# Reading a minibinder interface on PhnG

A tyrosine on a β-strand, with isoleucine, valine and methionine nearby, marked the binding site on the phosphonate C-P lyase system protein PhnG from a Rhodospirillaceae bacterium. Basic residues bordered this largely nonpolar surface. All structures and binding effects described here were predicted by computation, not measured in a laboratory.

Target sequence: MNNSPFKYPLETKKRQEWLSIISKSPTDLVSKLWASFPNKPTWNHLRSPEIGMVMVRGKAGGGGAGFNIGEMTVTRAAIRLQNGIAGIGYVRGRSKDHAEICAVLDAMLQDNTKYKEAERLVIEPLRKCLNEGNKKKSRKSANTKVEFFTMTRGD

Starting minibinder, 69 residues: SSITITFDEEGDDLFKNNELLRIMVRNLFDDIEDFVYDLSDGEIGEVEVKVSTKELIKFFKDFLKEIRQ

The binder's second and third helices lay against the target's sheet, around that tyrosine, Y90, while its two strands made backbone hydrogen bonds with the target. Each trial placed substitutions in the working design, the best design so far, and was compared with it. The starting sequence was the first working design.

## Trial 1: F7M/D30Q

The binder's loop residue F7 rested against target F148, and D30, in its second helix, against target K24. It seemed from the prediction that F7M/D30Q was inconsequential for binding, and the pair was not kept. M7 found no lasting partner, while Q30 stayed beside K24. Neither the aromatic contact nor the negative charge appeared essential, although opposing effects could have cancelled.

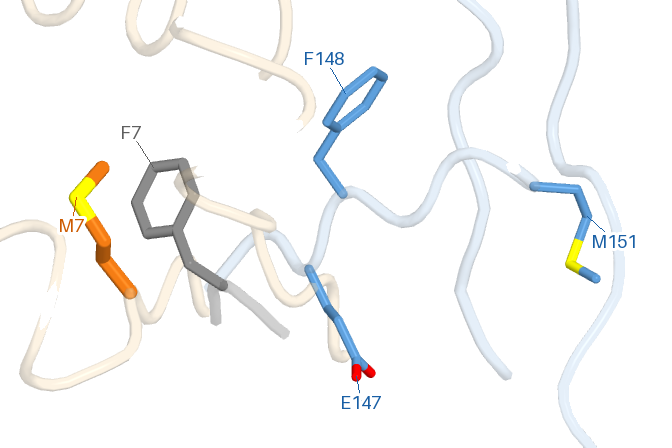
F7M near target E147, F148 and M151, with the old side chain in gray, the new one in orange and target residues in blue. These views use one predicted model apiece and draw its polar contacts as dashes; some don't hold up in repeat predictions, and the text doesn't count them.

## Trial 2: E66V

E66, in the binder's third helix, formed a salt bridge with target R47. The predicted binding call for E66V was no change, so glutamate stayed. V66 met target I88, and binder D62 took over the bridge. Binder F63 also left R47 and reached target Y90. A second acid one turn away probably made the glutamate replaceable.

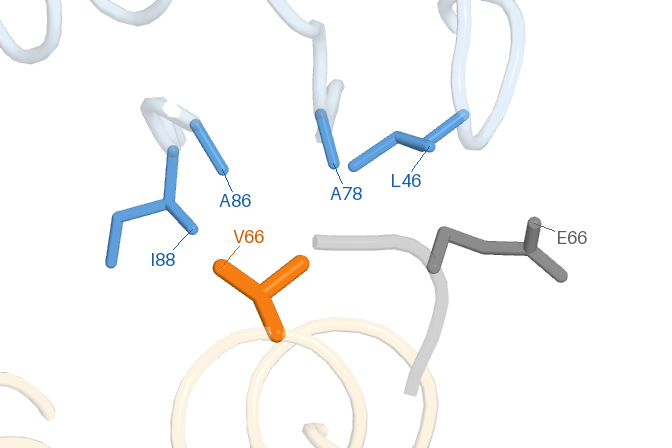
E66V near target L46, A78, A86 and I88, with the old binder laid onto the new pose.

## Trial 3: L20F/E46A

L20, in the binder's second helix, touched target I88, and its loop residue E46 shared a backbone hydrogen bond with target G61. With L20F/E46A, predicted binding was weakened relative to the working design, and the pair was dropped. No reliable arrangement of the complex emerged. Alanine can make the same backbone bond, which suggested crowding by phenylalanine, but neither substitution was tested alone.

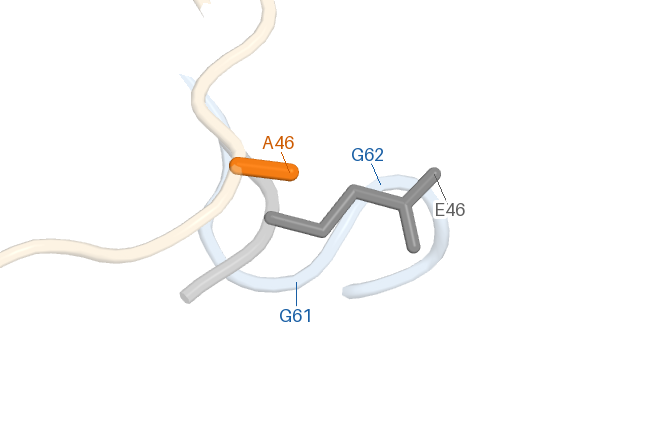
E46A near target G61 and G62.

## Trial 4: K50F

K50, in the binder's second strand, hydrogen-bonded to target R57, backbone to backbone. K50F appeared to make little difference to modelled binding and was set aside. F50 kept the bond and lay along target R57, G58 and K59, but binder E48 lost its salt bridge and packing with K59. The new ring may simply have traded one interaction for another.

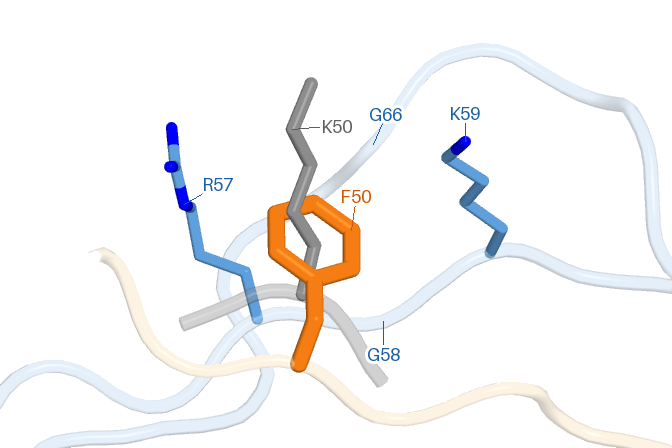
K50F near target R57, G58 and K59.

## Trial 5: R68N

R68, near the end of the binder's third helix, had no persistent partner on the target. The computed call for R68N was no change, and arginine was retained. N68 was equally unengaged, although the binder's placement shifted. A side chain outside the interface presumably had little to lose.

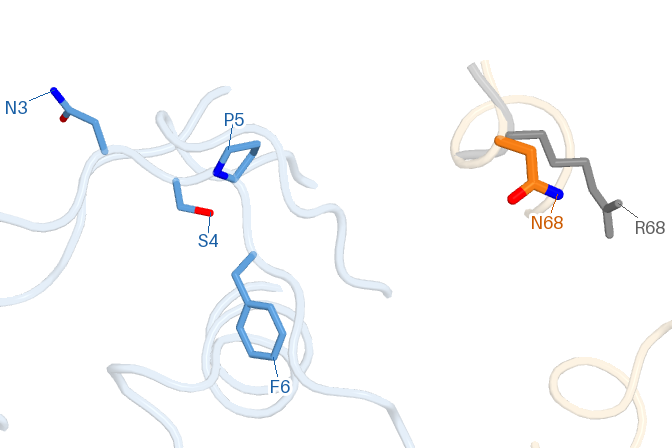
R68N with target N3, S4, P5 and F6.

## Trial 6: I67L

The binder's I67, also in the third helix, leaned on target I88. I67L left predicted binding essentially unchanged and was not adopted. L67 touched the same residue, while binder E48 lost its contacts with target K59 elsewhere. The two isomers offer similar nonpolar bulk, and this spot apparently accepted either shape.

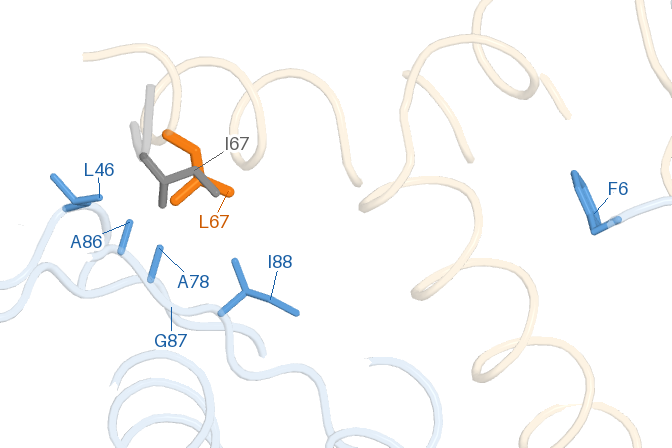
I67L near target L46, A86, G87 and I88.

## Trial 7: F35A

F35, in the binder's second helix, nestled among target V56, G70, E71, M72 and R92. F35A seemed unfavorable to binding in the model, so phenylalanine stayed. The variant could not be placed on the target with confidence. Glycine leaves room on a strand's surface for a flat ring, and alanine's methyl group probably left that space unfilled.

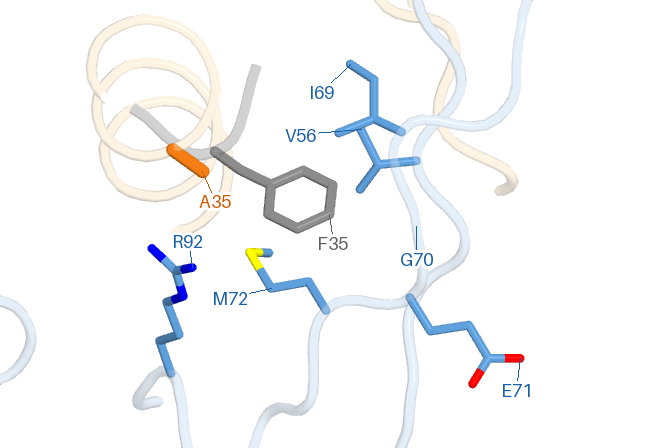
F35A near target V56, G70, E71, M72 and R92.

## Trial 8: L20I/N27M

In the binder's second helix, L20 touched target I88, while N27 hydrogen-bonded to the backbone of target Q16 and contacted S20 and Y90. The predicted call for L20I/N27M was no change, and neither was carried forward.

I20 still met I88, and M27 lay against target L19 and Y90. Binder D34 gained a salt bridge to target K24, but binder L28 left target M72, and binder F59 lost a backbone hydrogen bond to target R76. Nonpolar packing may have compensated for the lost polar contacts.

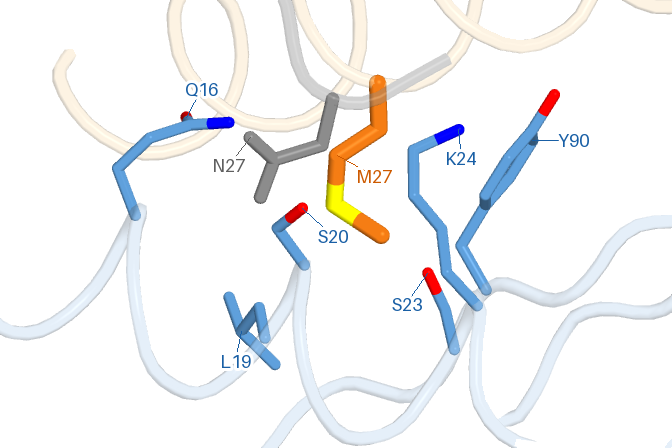
N27M near target Q16, L19, S20 and Y90.

## Trial 9: T6V

T6, in the binder's first strand, only grazed target E147. With T6V, computed binding stayed about level with the working design, which kept threonine. V6 reached target M151, while binder E48 stopped packing against target K59. Both side chains are β-branched and suit strands, so exchanging a hydroxyl for a methyl group probably disturbed little.

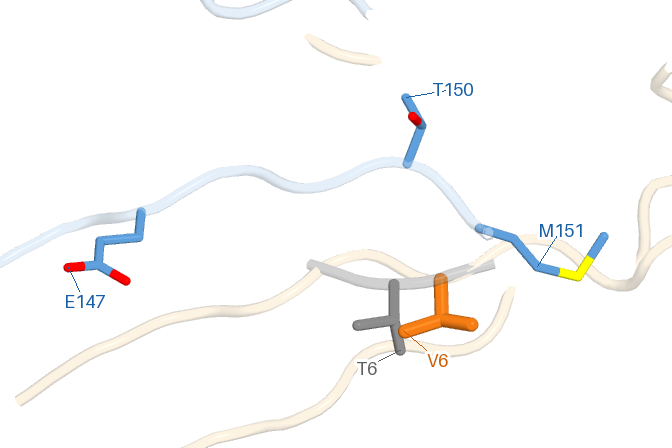
T6V near target E147, T150 and M151.

## Trial 10: N18H/I67Y

The binder's loop residue N18 made no regular contact with the target, and I67 touched target I88. N18H/I67Y appeared inconsequential for predicted binding and was not kept. H18 remained unengaged, but Y67 spread over target A86, G87 and I88 and hydrogen-bonded to R15. There was evidently room for a ring, yet the added contacts brought the pair no advantage.

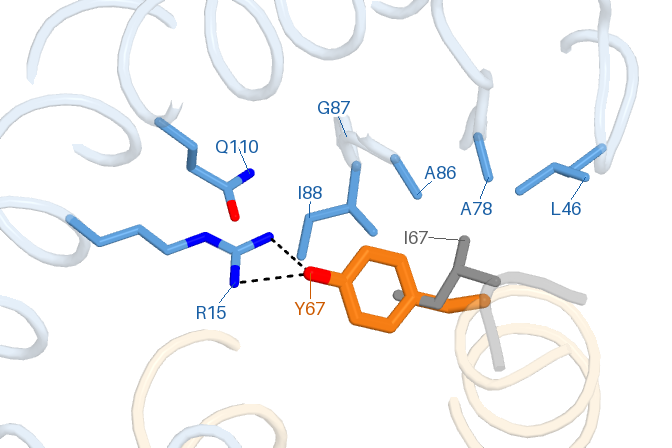
I67Y near target R15, A86, G87 and I88.

## Trial 11: E33P

E33, within the binder's second helix, hydrogen-bonded to target T144. The modelled binding call for E33P was a loss, and it was discarded. No dependable binding pose remained. Proline lacks the amide hydrogen that a helix needs, so a likely cause was distortion of this major contact helix, more than the missing bond to T144.

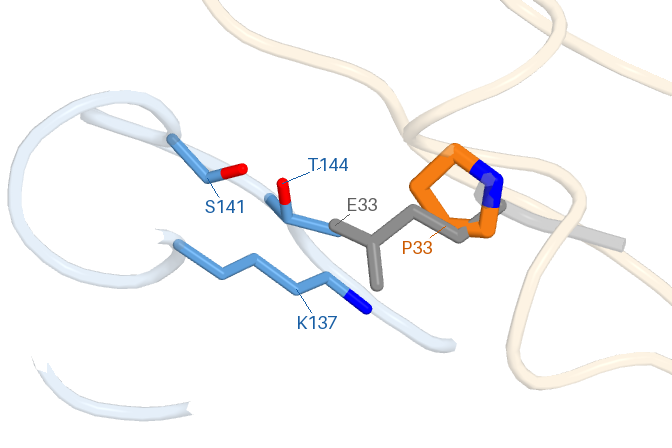
E33P near target K137, S141 and T144, with the variant laid onto the earlier design's pose.

## Trial 12: F35P

The binder's F35 ring covered the target patch formed by V56, G70, E71, M72 and R92. F35P greatly weakened predicted binding relative to the working design and was rejected. The position of the binder became uncertain. Like alanine, proline removed the ring, and it probably also disrupted the helix, which would explain the larger loss.

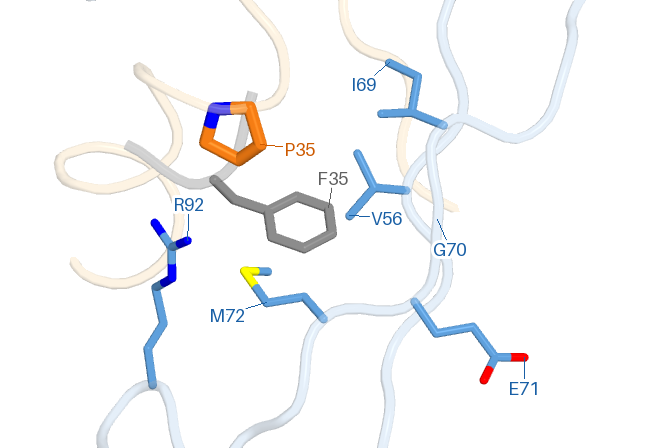
F35P near target V56, G70, E71, M72 and R92.

## Trial 13: R68Q

R68, at the tip of the binder's third helix, held no stable contact with the target. R68Q seemed to have no real effect on computed binding, and the working design stood. Q68 found no partner either. Together with the asparagine result, this suggested that the interface did not need a positive charge here.

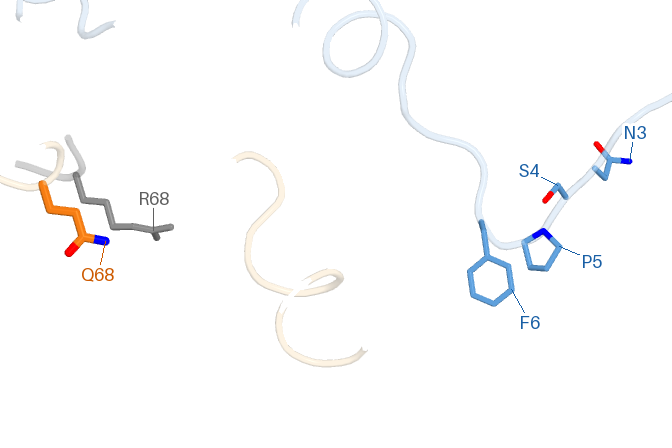
R68Q with target N3, S4, P5 and F6.

## Trial 14: L28T

L28, in the binder's second helix, sat against target M72 and V74. The predicted call for L28T was a loss, so leucine remained. The variant had no well-defined placement on the target. Threonine is shorter, more polar and less suited to a helix, so it may have both covered this nonpolar patch poorly and loosened the binder.

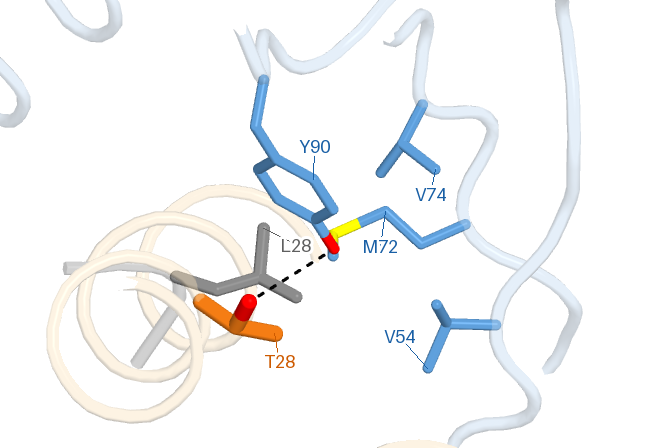
L28T near target V54, M72, V74 and Y90.

## Trial 15: E33K

E33, in the binder's second helix, accepted a hydrogen bond from target T144. E33K greatly improved predicted binding, and the variant became the working design.

K33 only brushed target S141 and T144, but the binder settled into a different position. In its third helix, E55 gained a salt bridge to target R76, L56 met target Y90, and F59 met target R47. In its second, N27 lost its hydrogen bond to target Q16 and its contact with Y90, and L28 left target M72.

Lysine's own contacts did not explain the gain, which may have come from reseating the third helix. The bond to T144 was apparently dispensable, supporting helix distortion as the trouble with proline.

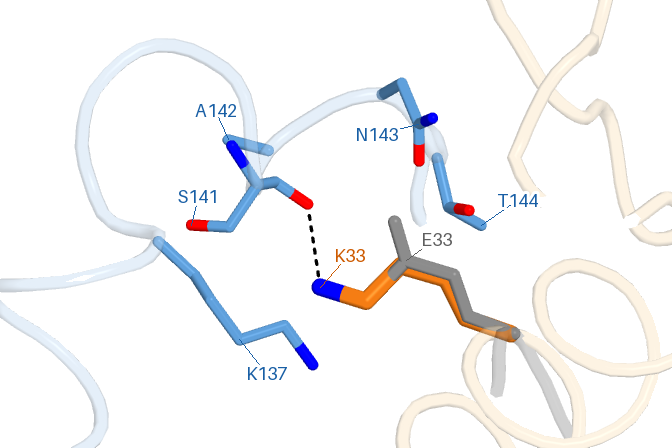
E33K near target K137, S141 and T144.

## Trial 16: T6D/F29M

In the working design, now carrying K33, the binder's strand residue T6 touched target T150, and F29, in its second helix, touched target V146. It seemed from the prediction that T6D/F29M was favorable to binding, and both substitutions were carried forward.

D6 hydrogen-bonded to target T152, and M29 lay against target F6 and F149. Binder F7 gained a backbone hydrogen bond with target G154, and binder E55 a hydrogen bond with target Y90. A polar partner for threonine and a flexible side chain against aromatic rings may have secured the target's terminal segments, but the two contributions could not be separated.

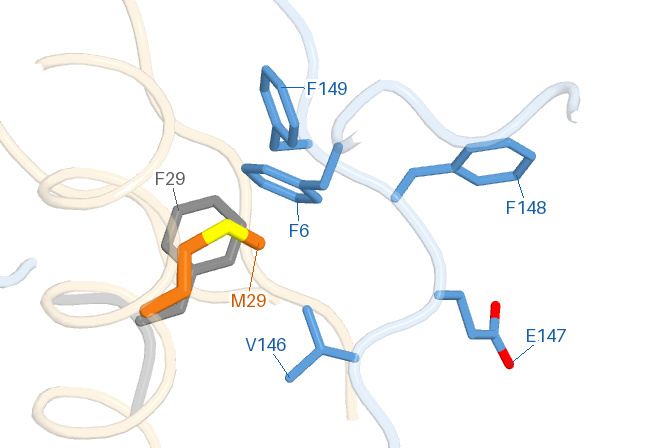
F29M near target F6, V146, F148 and F149.

## What the predictions favored

The best design overall carried T6D/F29M/E33K. Its predicted binding was far better than that of the starting design, and its interface was modelled with confidence.

Final sequence: SSITIDFDEEGDDLFKNNELLRIMVRNLMDDIKDFVYDLSDGEIGEVEVKVSTKELIKFFKDFLKEIRQ

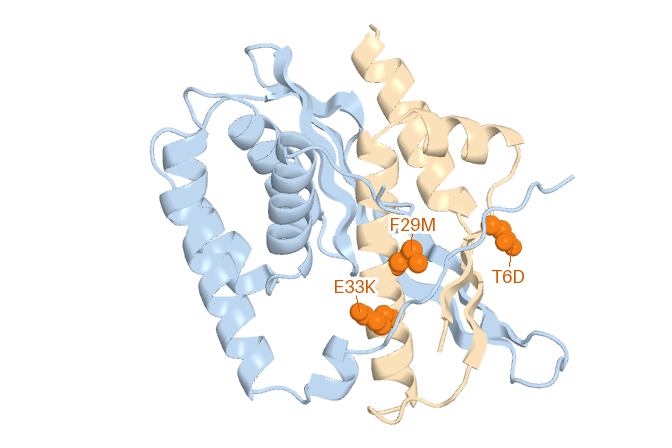
The final complex, with the target in pale blue, the binder in pale orange and side chains that differ from the start as orange spheres.

The predictions favored an intact second helix with nonpolar bulk facing the target's sheet. The clearest cases were the binder's aromatic F35, over target V56, G70 and M72, and its L28, although the latter's direct contacts faded in the final pose. Binder L20, M24, F59 and F63 covered target I88, and acidic D31, D38, E55 and D62 paired with target K24, R92, R76 and R47, respectively. Most of these positions were never varied, so their roles rested on the modelled structure.

Lysine was strongly favored at binder position 33, and aspartate at 6 with methionine at 29 was favored as a pair. Binder positions 50, 66, 67 and 68 tolerated the replacements tried, with the strand at 50 bonding through its backbone. The predictions argued against proline within the second helix, a small side chain at 35, threonine at 28, and the combination L20F/E46A.